The binder covers a helix and several loops on the surface of its target, a glutathione-specific gamma-glutamylcyclotransferase from Alphaproteobacteria. All structures and outcomes here are computed predictions, plausible but unverified by experiment.

Target sequence: MTQPLPAGLLDPDGDLYVFGYGSLIWKPGFAYAARHPALLRGFHRRFCLWSREYRGTPDCPGLVLGLDRGGACRGVAFRVPASAAPEVLAYLDAREMISDHYQRRRLPVRLLDQGVVRQAVTFVANRQGQAYCREMTPEQAAAAIALGRGRMGPNREYLLNTVTHLRRLGVHDAALNRIAALLPAGPTD

Starting minibinder, 63 residues: MTPDEREYLALLEELSRRHPGIAENVRRIMAAPFSPGVRARYIRTLIREIRLILEGRGEGGAA

The two are predicted to dock like this:
């Protein structure tokens, strides 16, 4: 049973905020008026979703990030003007409808450079989906990411771009950094 | 019915045959009480994105 979509996101009166924690940070795919370092409480960033098309194949699946229950997550909140919000929201919905990896949520995030809280659209891991992985060691994640390659390119590109852009924000995600340190150097670049 | 709505419905029917889970999600999103103006803009974007999905060129891996 799919979770109902929040009604408040369908006709926004004001600007739309989108919270990115993975590839949206470095490849949002939509125009925005501002971006803010942001904190989401109650969920943490985790490689918890098998990717069998975009960052892997069915025979050699990769991993992508999701927001999983517990903790907190530092990422980016994008401000989209109200005038563009319907197109951006439709784009994001379409981007996530290829798989059942995510559920769209509207959650409070704190804009760390502004000291305010905004309701932001984001995509949490679908814990009931076939792609969800409850347990994953850093070694298992590194092995899968080292080998995965799909329609969007190598899985290691996804990891390393995300880590690089988090570091530019002053965010040092220990779990991602550990996985990146375990990647073999070599021809899979 | 507008030409965009006609095209959207045709694309949604094809999407239903090839990607029924995605089509169900699109129907659920579009069941919401959009204003007519917002609905029209949503449909225009969905036409473009569904075509990409059907062509195997859709983007994935949000976050």
């Amino acid at each position: 049973m799919t979770q109902p979509l929040p009604a408040g996101l369908l006709d926004p009166d004001g600007d739309l905020y989108v919270f990115g924690y993975g590839s949206l940070i470095w490849k949002p795919g939509f125009a925005y008026a501002a971006r803010h370092p942001a904190l989401l409480r109650g969920f943490h960033r985790r490689f918890c979703l098998w990717s069998r098309e975009y960052r892997g194949t069915p025979d050699c699946p990769g991993l992508v990030l999701g927001l999983d229950r517990g903790g907190a997550c530092r990422g980016v909140a994008f401000r989209v003007p109200a005038s563009a919000a319907p197109e951006v929201l439709a784009y994001l919905d379409a981007r996530e409808m290829i798989s059942d990896h995510y559920q769209r949520r509207r959650l409070p995030v704190r804009l760390l450079d502004q000291g305010v809280v905004r309701q932001a659209v984001t995509f949490v891991a679908n814990r009931q989906g076939q792609a969800y992985c409850r347990e994953m060691t850093p070694e298992q994640a590194a092995a899968a990411i080292a080998l995965g390659r799909g329609r969007m390119g190598p899985n290691r590109e996804y990891l390393l771009n995300t880590v690089t852009h988090l570091r530019r924000l002053g965010v040092h995600d220990a779990a991602l950094n550990r996985i990146a340190a375990l990647l073999p150097a070599g021809p899979t670049d | 019915m507008t030409p965009d709505e006609r095209e959207y419905l045709a694309l949604l029917e094809e999407l239903s045959r090839r990607h029924p889970g995605i089509a169900e999600n699109v129907r659920r999103i579009m069941a919401a009480p959009f204003s007519p103006g917002v609905r029209a803009r949503y449909i225009r974007t969905l036409i473009r994105e569904i075509r990409l999905i059907l062509e195997g060129r859709g983007e994935g891996g949000a976050a």

The binder's third helix lies along the target helix that carries Pro86, Ala90, Asp93 and Ala94, while its second helix meets target Met97 and Ile98. The loop between these binder helices touches the target's N-terminal segment, and the binder's tail ends in backbone hydrogen bonds with target Gly22, Ser23 and Leu24. Each trial is made on, and compared with, the template, meaning the best design so far.

## Trial 1: E59I

The E59I variant's predicted affinity for the target decreases. In the binder's tail, Glu59 forms a salt bridge with target Lys27, hydrogen-bonds to target Tyr91 and rests on target Met152. Isoleucine lies against target Met152 and Arg95 but can make neither polar interaction, which probably explains the loss. The template keeps Glu59.

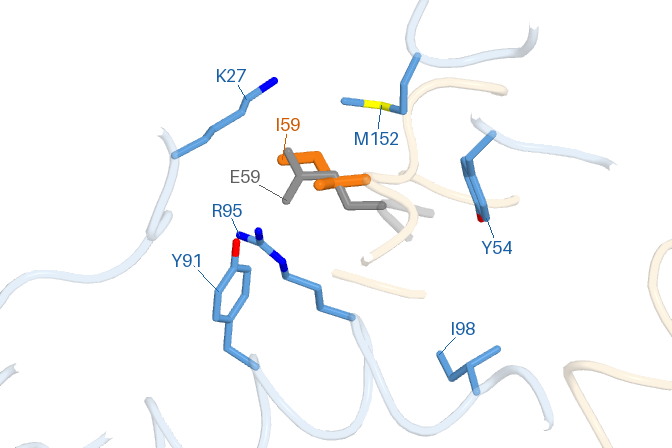
E59I near target Lys27, Tyr91, Arg95 and Met152, with the old side chain gray, the new one orange and target residues blue. Dashes in these pictures mark polar contacts in a single prediction; only those that persist from model to model count as bonds in the text.

## Trial 2: G56I

In the model, G56I appears to compromise binding severely. Binder Gly56, just past the third helix, hydrogen-bonds through its backbone to target Arg151, whereas isoleucine only leans on that residue. Binder Ala32, Phe34 and Ser35 also lose contacts with target Leu10 and Asp11. Glycine may allow a backbone turn that a branched residue resists. The substitution is dropped.

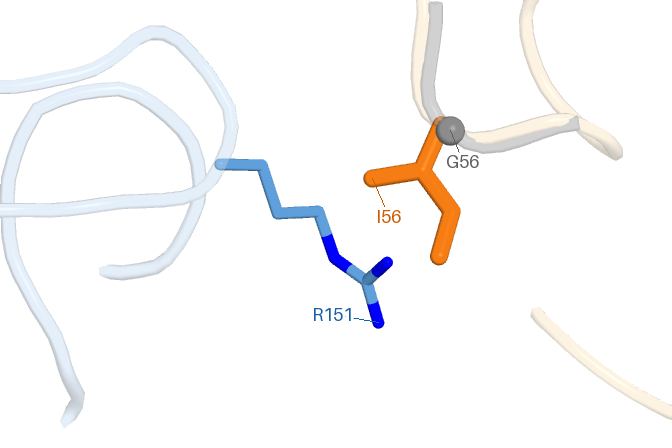
G56I beside target Arg151, with the old binder laid onto the new pose.

## Trial 3: Y42V

The Y42V variant is expected to bind the target far worse. From the binder's third helix, Tyr42 covers target Leu89 and Ala90 and hydrogen-bonds to target Asp93. Valine retains only the contact with Ala90, so it seems too short for this patch, and it has no hydroxyl to offer the aspartate. Tyr42 stays.

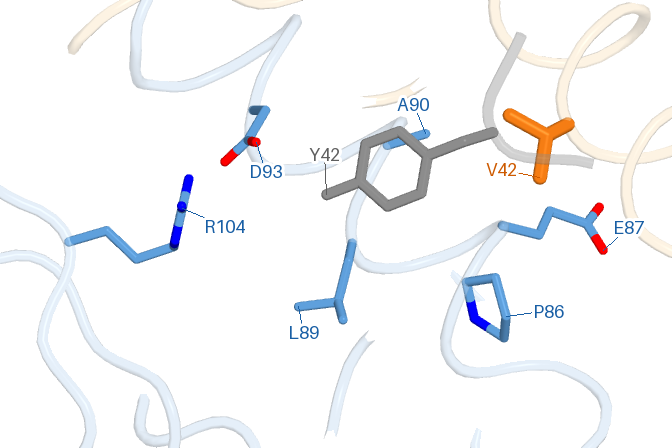
Y42V with target Leu89, Ala90, Asp93 and Arg104.

## Trial 4: L46I

Under L46I, computed binding to the target is preserved. Leu46, in the binder's third helix, only grazes target Ala90 and Ala94, and isoleucine is similarly peripheral, also brushing target Asp93. Exchanging hydrophobic side chains of equal size apparently matters little here. The template is unchanged.

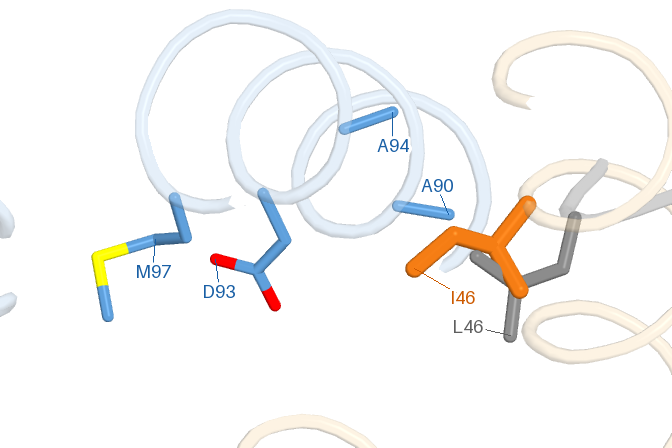
L46I near target Ala90, Asp93, Ala94 and Met97.

## Trial 5: I29K

For the modelled complex, I29K is a strongly affinity-reducing change. Ile29, in the binder's second helix, nestles against target Leu5, Asp93 and Met97. Of these, lysine keeps only Met97, turning to a salt bridge with target Asp100 and hydrogen bonds to the target backbone at Glu96 and Ser99. The binder shifts on the target, and the new polar contacts seemingly cannot repay the lost packing. The template retains Ile29.

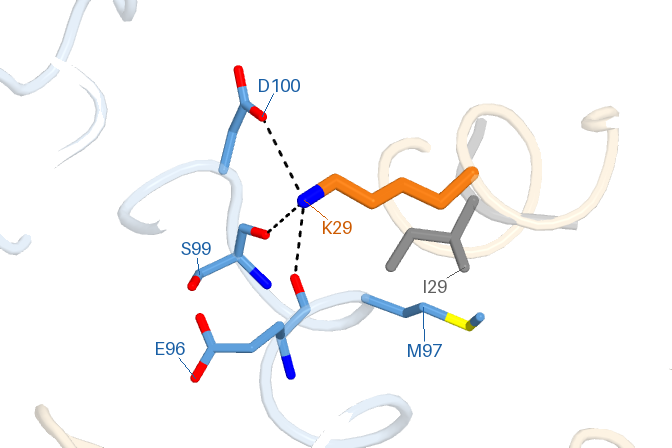
I29K with target Glu96, Met97, Ser99 and Asp100, the old binder superimposed on the new pose.

## Trial 6: E49K

With E49K, predicted affinity falls sharply. Glu49 of the binder's third helix sits against target Ala94. Lysine keeps that contact, reaches target Ile98 and hydrogen-bonds to target Tyr54, but the binder moves and its interhelical loop loses contacts with target Leu10 and Asp11. Reversing the charge near target Arg95 may contribute. The substitution is not carried forward.

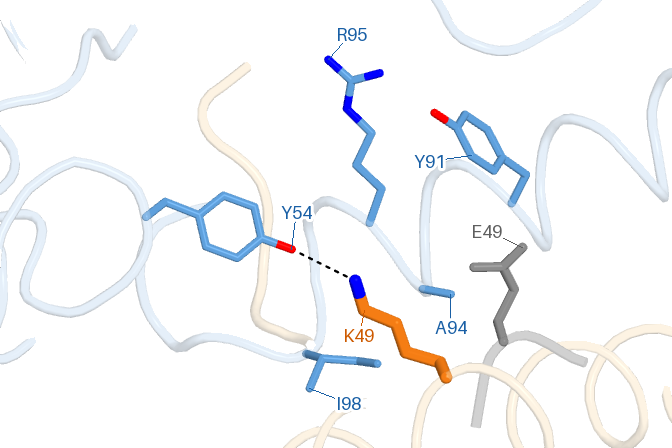
E49K among target Tyr54, Ala94, Arg95 and Ile98.

## Trial 7: G60E

By the prediction, G60E appears to boost binding. Gly60 in the binder's tail hardly reaches target Tyr54 and Arg95, while glutamate settles against Tyr54. Nearby, binder Ala62 gains a backbone hydrogen bond to target Tyr158, though binder Ala63 loses one to target Ser23. The added side chain plausibly fills unused space and helps seat the tail. This variant becomes the template.

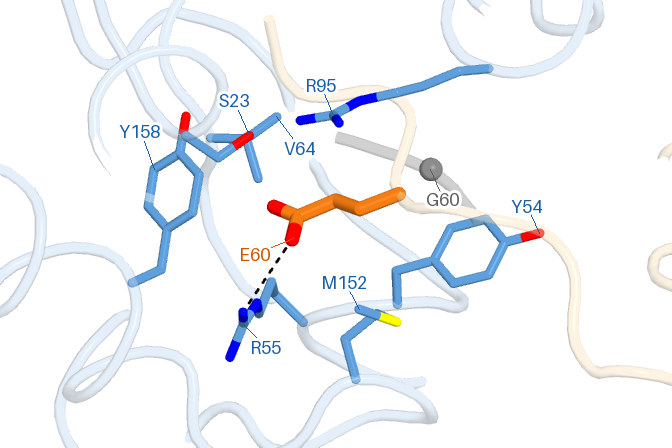
G60E with target Ser23, Tyr54, Arg95 and Tyr158.

## Trial 8: F34V

The F34V variant binds the target worse in the model. Phe34, in the binder's interhelical loop, rests on target Leu10, and the smaller valine meets target Ala7 instead. Binder Ile29 and Thr45 lose contact with target Asp93 and Tyr91, respectively. These losses seem to outweigh new contacts from binder Arg18 and His19 to target Glu53 and Ile98. Phe34 remains.

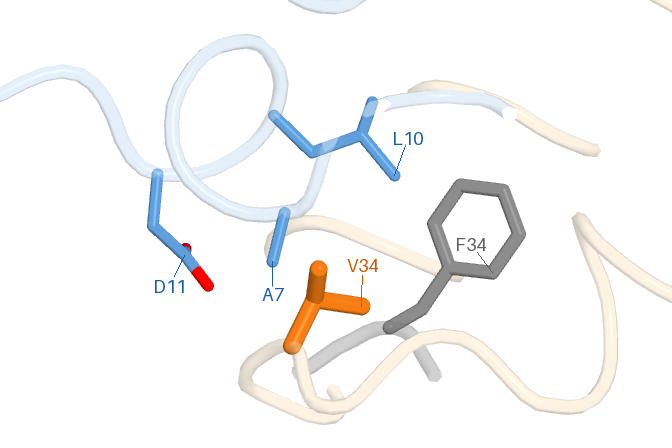
F34V beside target Ala7, Leu10 and Asp11.

## Trial 9: Y42W

Under Y42W, predicted binding is greatly impaired. In the template, binder Tyr42 touches target Leu10, Leu89 and Ala90 and hydrogen-bonds to target Asp93. The tryptophan variant cannot be placed reliably on the target, so its contacts are unknown. Taken with valine, it suggests that the site depends on tyrosine's shape, its hydroxyl or both. The template stands.

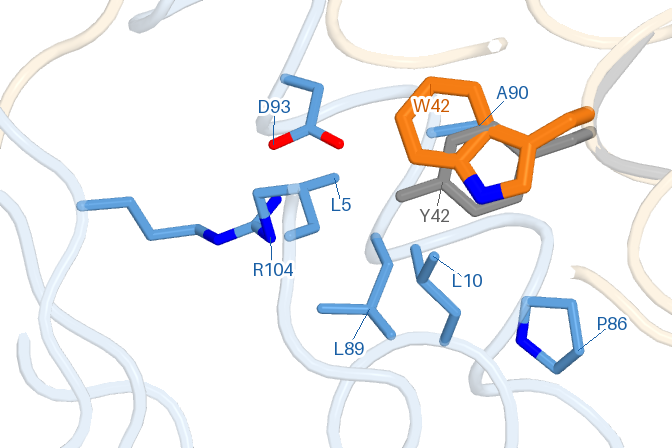
Y42W laid onto the earlier design's pose, near target Leu10, Leu89, Ala90 and Asp93.

## Trial 10: A32Q and R41I

Together, A32Q and R41I are an affinity-enhancing change for the modelled complex. Ala32, in the binder's interhelical loop, only skims target Leu5 and Leu10. Glutamine lies against Leu5, and its amide, both a donor and an acceptor, hydrogen-bonds to target Asp93 and Arg104.

In the binder's third helix, replacing Arg41 removes a salt bridge with target Glu87 and a hydrogen bond to the backbone of target Ser83, but isoleucine still covers target Pro86 and Glu87. Neither substitution is tested alone, so the credit cannot be divided. Both enter the template.

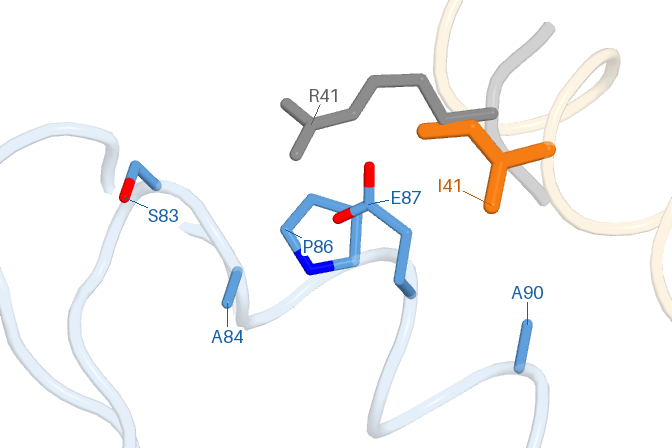
R41I with target Ser83, Pro86 and Glu87.

## Trial 11: F34V and G56Y

With F34V and G56Y combined, computed affinity decreases. In this template, binder Phe34 has no consistent target contact, and valine only brushes target Leu5 and Pro6. Binder Gly56 now scarcely meets target Arg151, whereas tyrosine lies against it and binder Arg57 gains a backbone hydrogen bond to it. These contacts do not explain the decline, although earlier substitutions at both positions also fare poorly. Neither is kept.

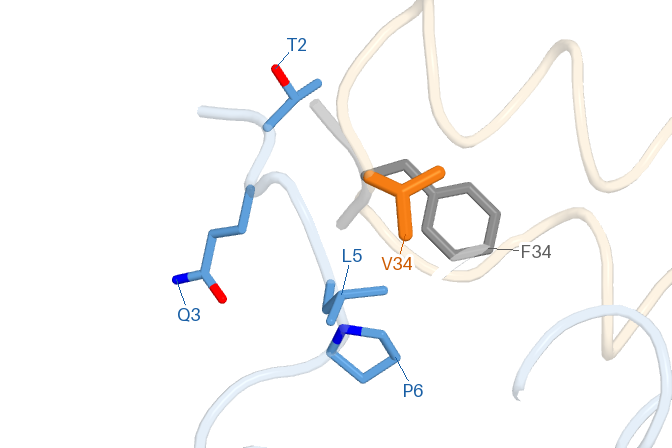
F34V near target Thr2, Gln3, Leu5 and Pro6.

## Trial 12: A63Y

According to the model, A63Y appears to compromise binding. Ala63, the binder's last residue, sits against target Tyr21 and Tyr102 and pairs its backbone with target Gly22, Ser23 and Leu24. Tyrosine preserves these contacts and adds others, including packing with target Phe123 and a hydrogen bond to the backbone of target Leu92. However, binder Ala62 loses its hydrogen bond to target Tyr158, so the ring may crowd the tail. Ala63 stays.

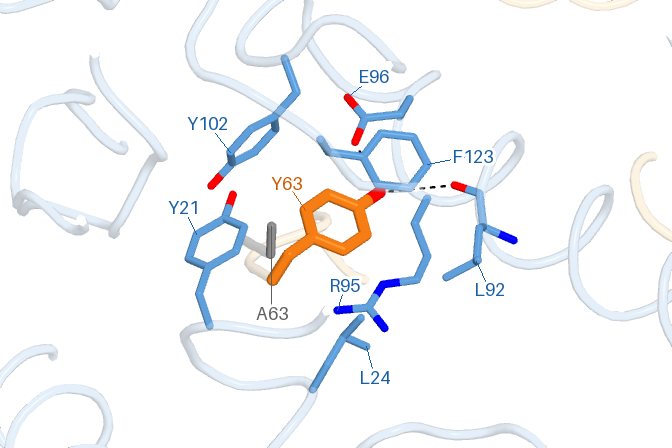
A63Y among target Tyr21, Leu24, Leu92, Glu96, Tyr102 and Phe123.

## Trial 13: N25Y

The N25Y variant is expected to bind the target about as well as the template. Asn25, in the binder's second helix, touches target Ile98 and hydrogen-bonds to its backbone and to target Asp100. Tyrosine instead spreads across target Ile98, Ser99 and Asp100, apparently an even trade of hydrogen bonds for packing. The template keeps Asn25.

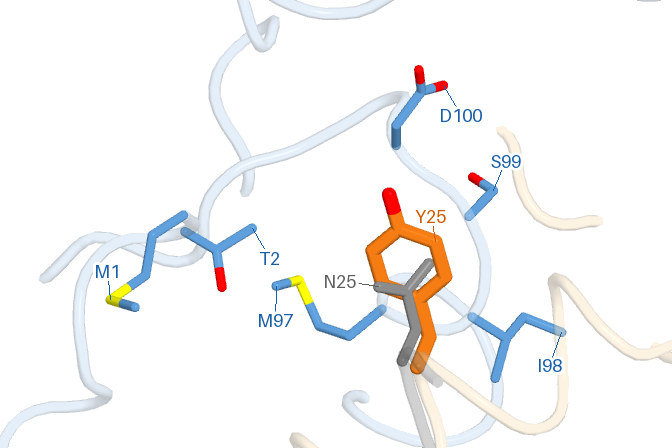
N25Y beside target Ile98, Ser99 and Asp100.

## Trial 14: T45F

Under T45F, modelled binding is impaired. Thr45, in the binder's third helix, contacts target Ala90, and phenylalanine extends to target Tyr91 as well. One turn along, binder Glu49 loses its contact with target Ala94. The ring may be too bulky to let the two helices lie snugly together. The substitution is dropped.

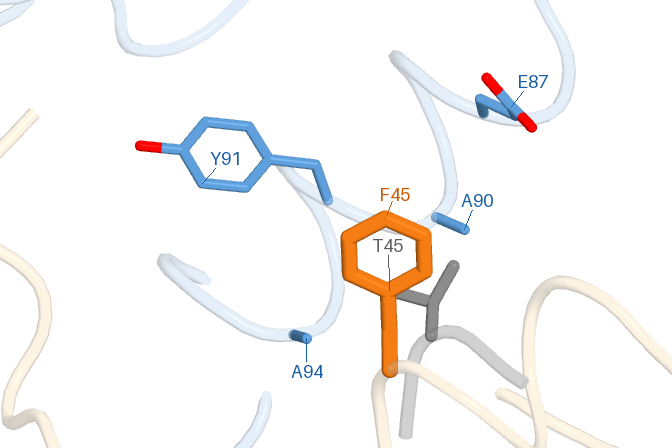
T45F with target Glu87, Ala90, Tyr91 and Ala94.

## Trial 15: I29M

In the predicted complex, I29M is an affinity-reducing change. Like binder Ile29, methionine lies against target Asp93 and Met97, but binder Gln32 loses its hydrogen bond to that aspartate. As with lysine, a long flexible chain may suit this spot less well than compact, branched isoleucine. Ile29 remains.

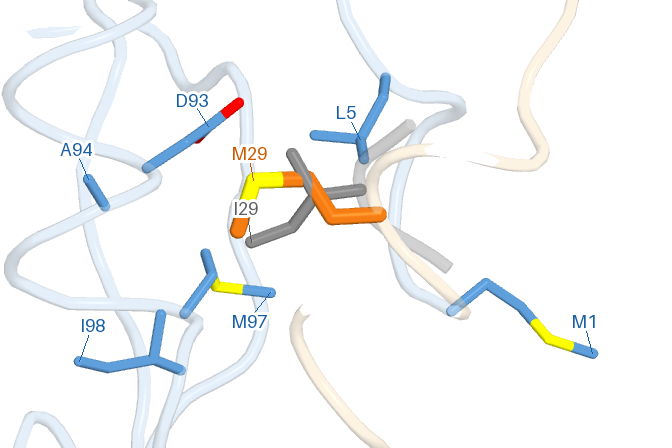
I29M near target Leu5, Asp93 and Met97.

## Trial 16: I22K

The I22K variant's predicted affinity increases. Ile22, in the binder's second helix, rests on target Ile98. Lysine maintains that contact and adds a salt bridge with target Glu53, probably benefiting from having both a hydrocarbon stem and a charged tip. Binder Val26 also gains contact with target Ile98, and binder Glu59 and Glu60 engage target Tyr54 and Ser51, respectively. I22K joins the template.

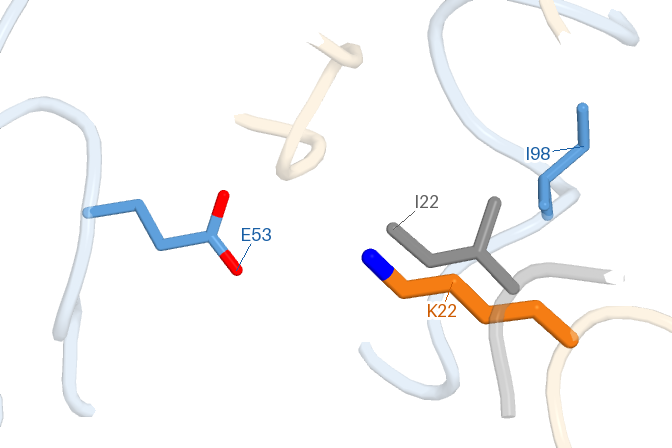
I22K with target Glu53 and Ile98.

## The final design and the target's preferences

The best design of the series carries I22K, A32Q, R41I and G60E. It is predicted to bind far better than the starting design, and its interface is modelled with confidence.

Final sequence: MTPDEREYLALLEELSRRHPGKAENVRRIMAQPFSPGVRAIYIRTLIREIRLILEGRGEEGAA

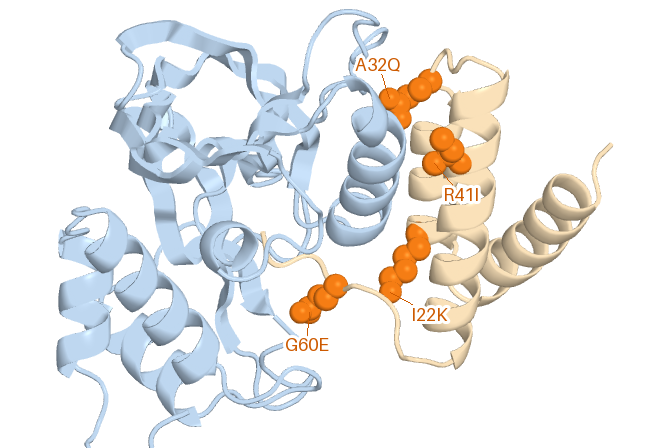
The whole final complex, with the target pale blue, the binder pale orange and side chains that differ from the start as orange spheres.

At the center of the interface, the predictions favor binder Tyr42 over target Leu89, Ala90 and Asp93, and binder Ile29 against target Met97. Every replacement tried at these two positions lowers predicted affinity. Where the third helix faces the target's alanines, the modest Thr45 and the acidic Glu49 are preferred to an aromatic ring and a lysine, respectively.

Around this center, the predictions favor polar side chains that also pack: binder Lys22 between target Glu53 and Ile98, and binder Glu59 and Glu60 near target Tyr54. Binder Gln32, bridging target Asp93 and Arg104, is favored jointly with the hydrophobic Ile41. Binder positions 25 and 46 have some latitude, accepting tyrosine and isoleucine, respectively.

The binder's tail does best with small residues at Gly56 and Ala63, the latter held largely through its backbone. The predictions argue against adding bulk at those positions, putting a charge at position 29, making position 59 hydrophobic or shrinking Phe34 to valine, even when the substitution brings new contacts of its own.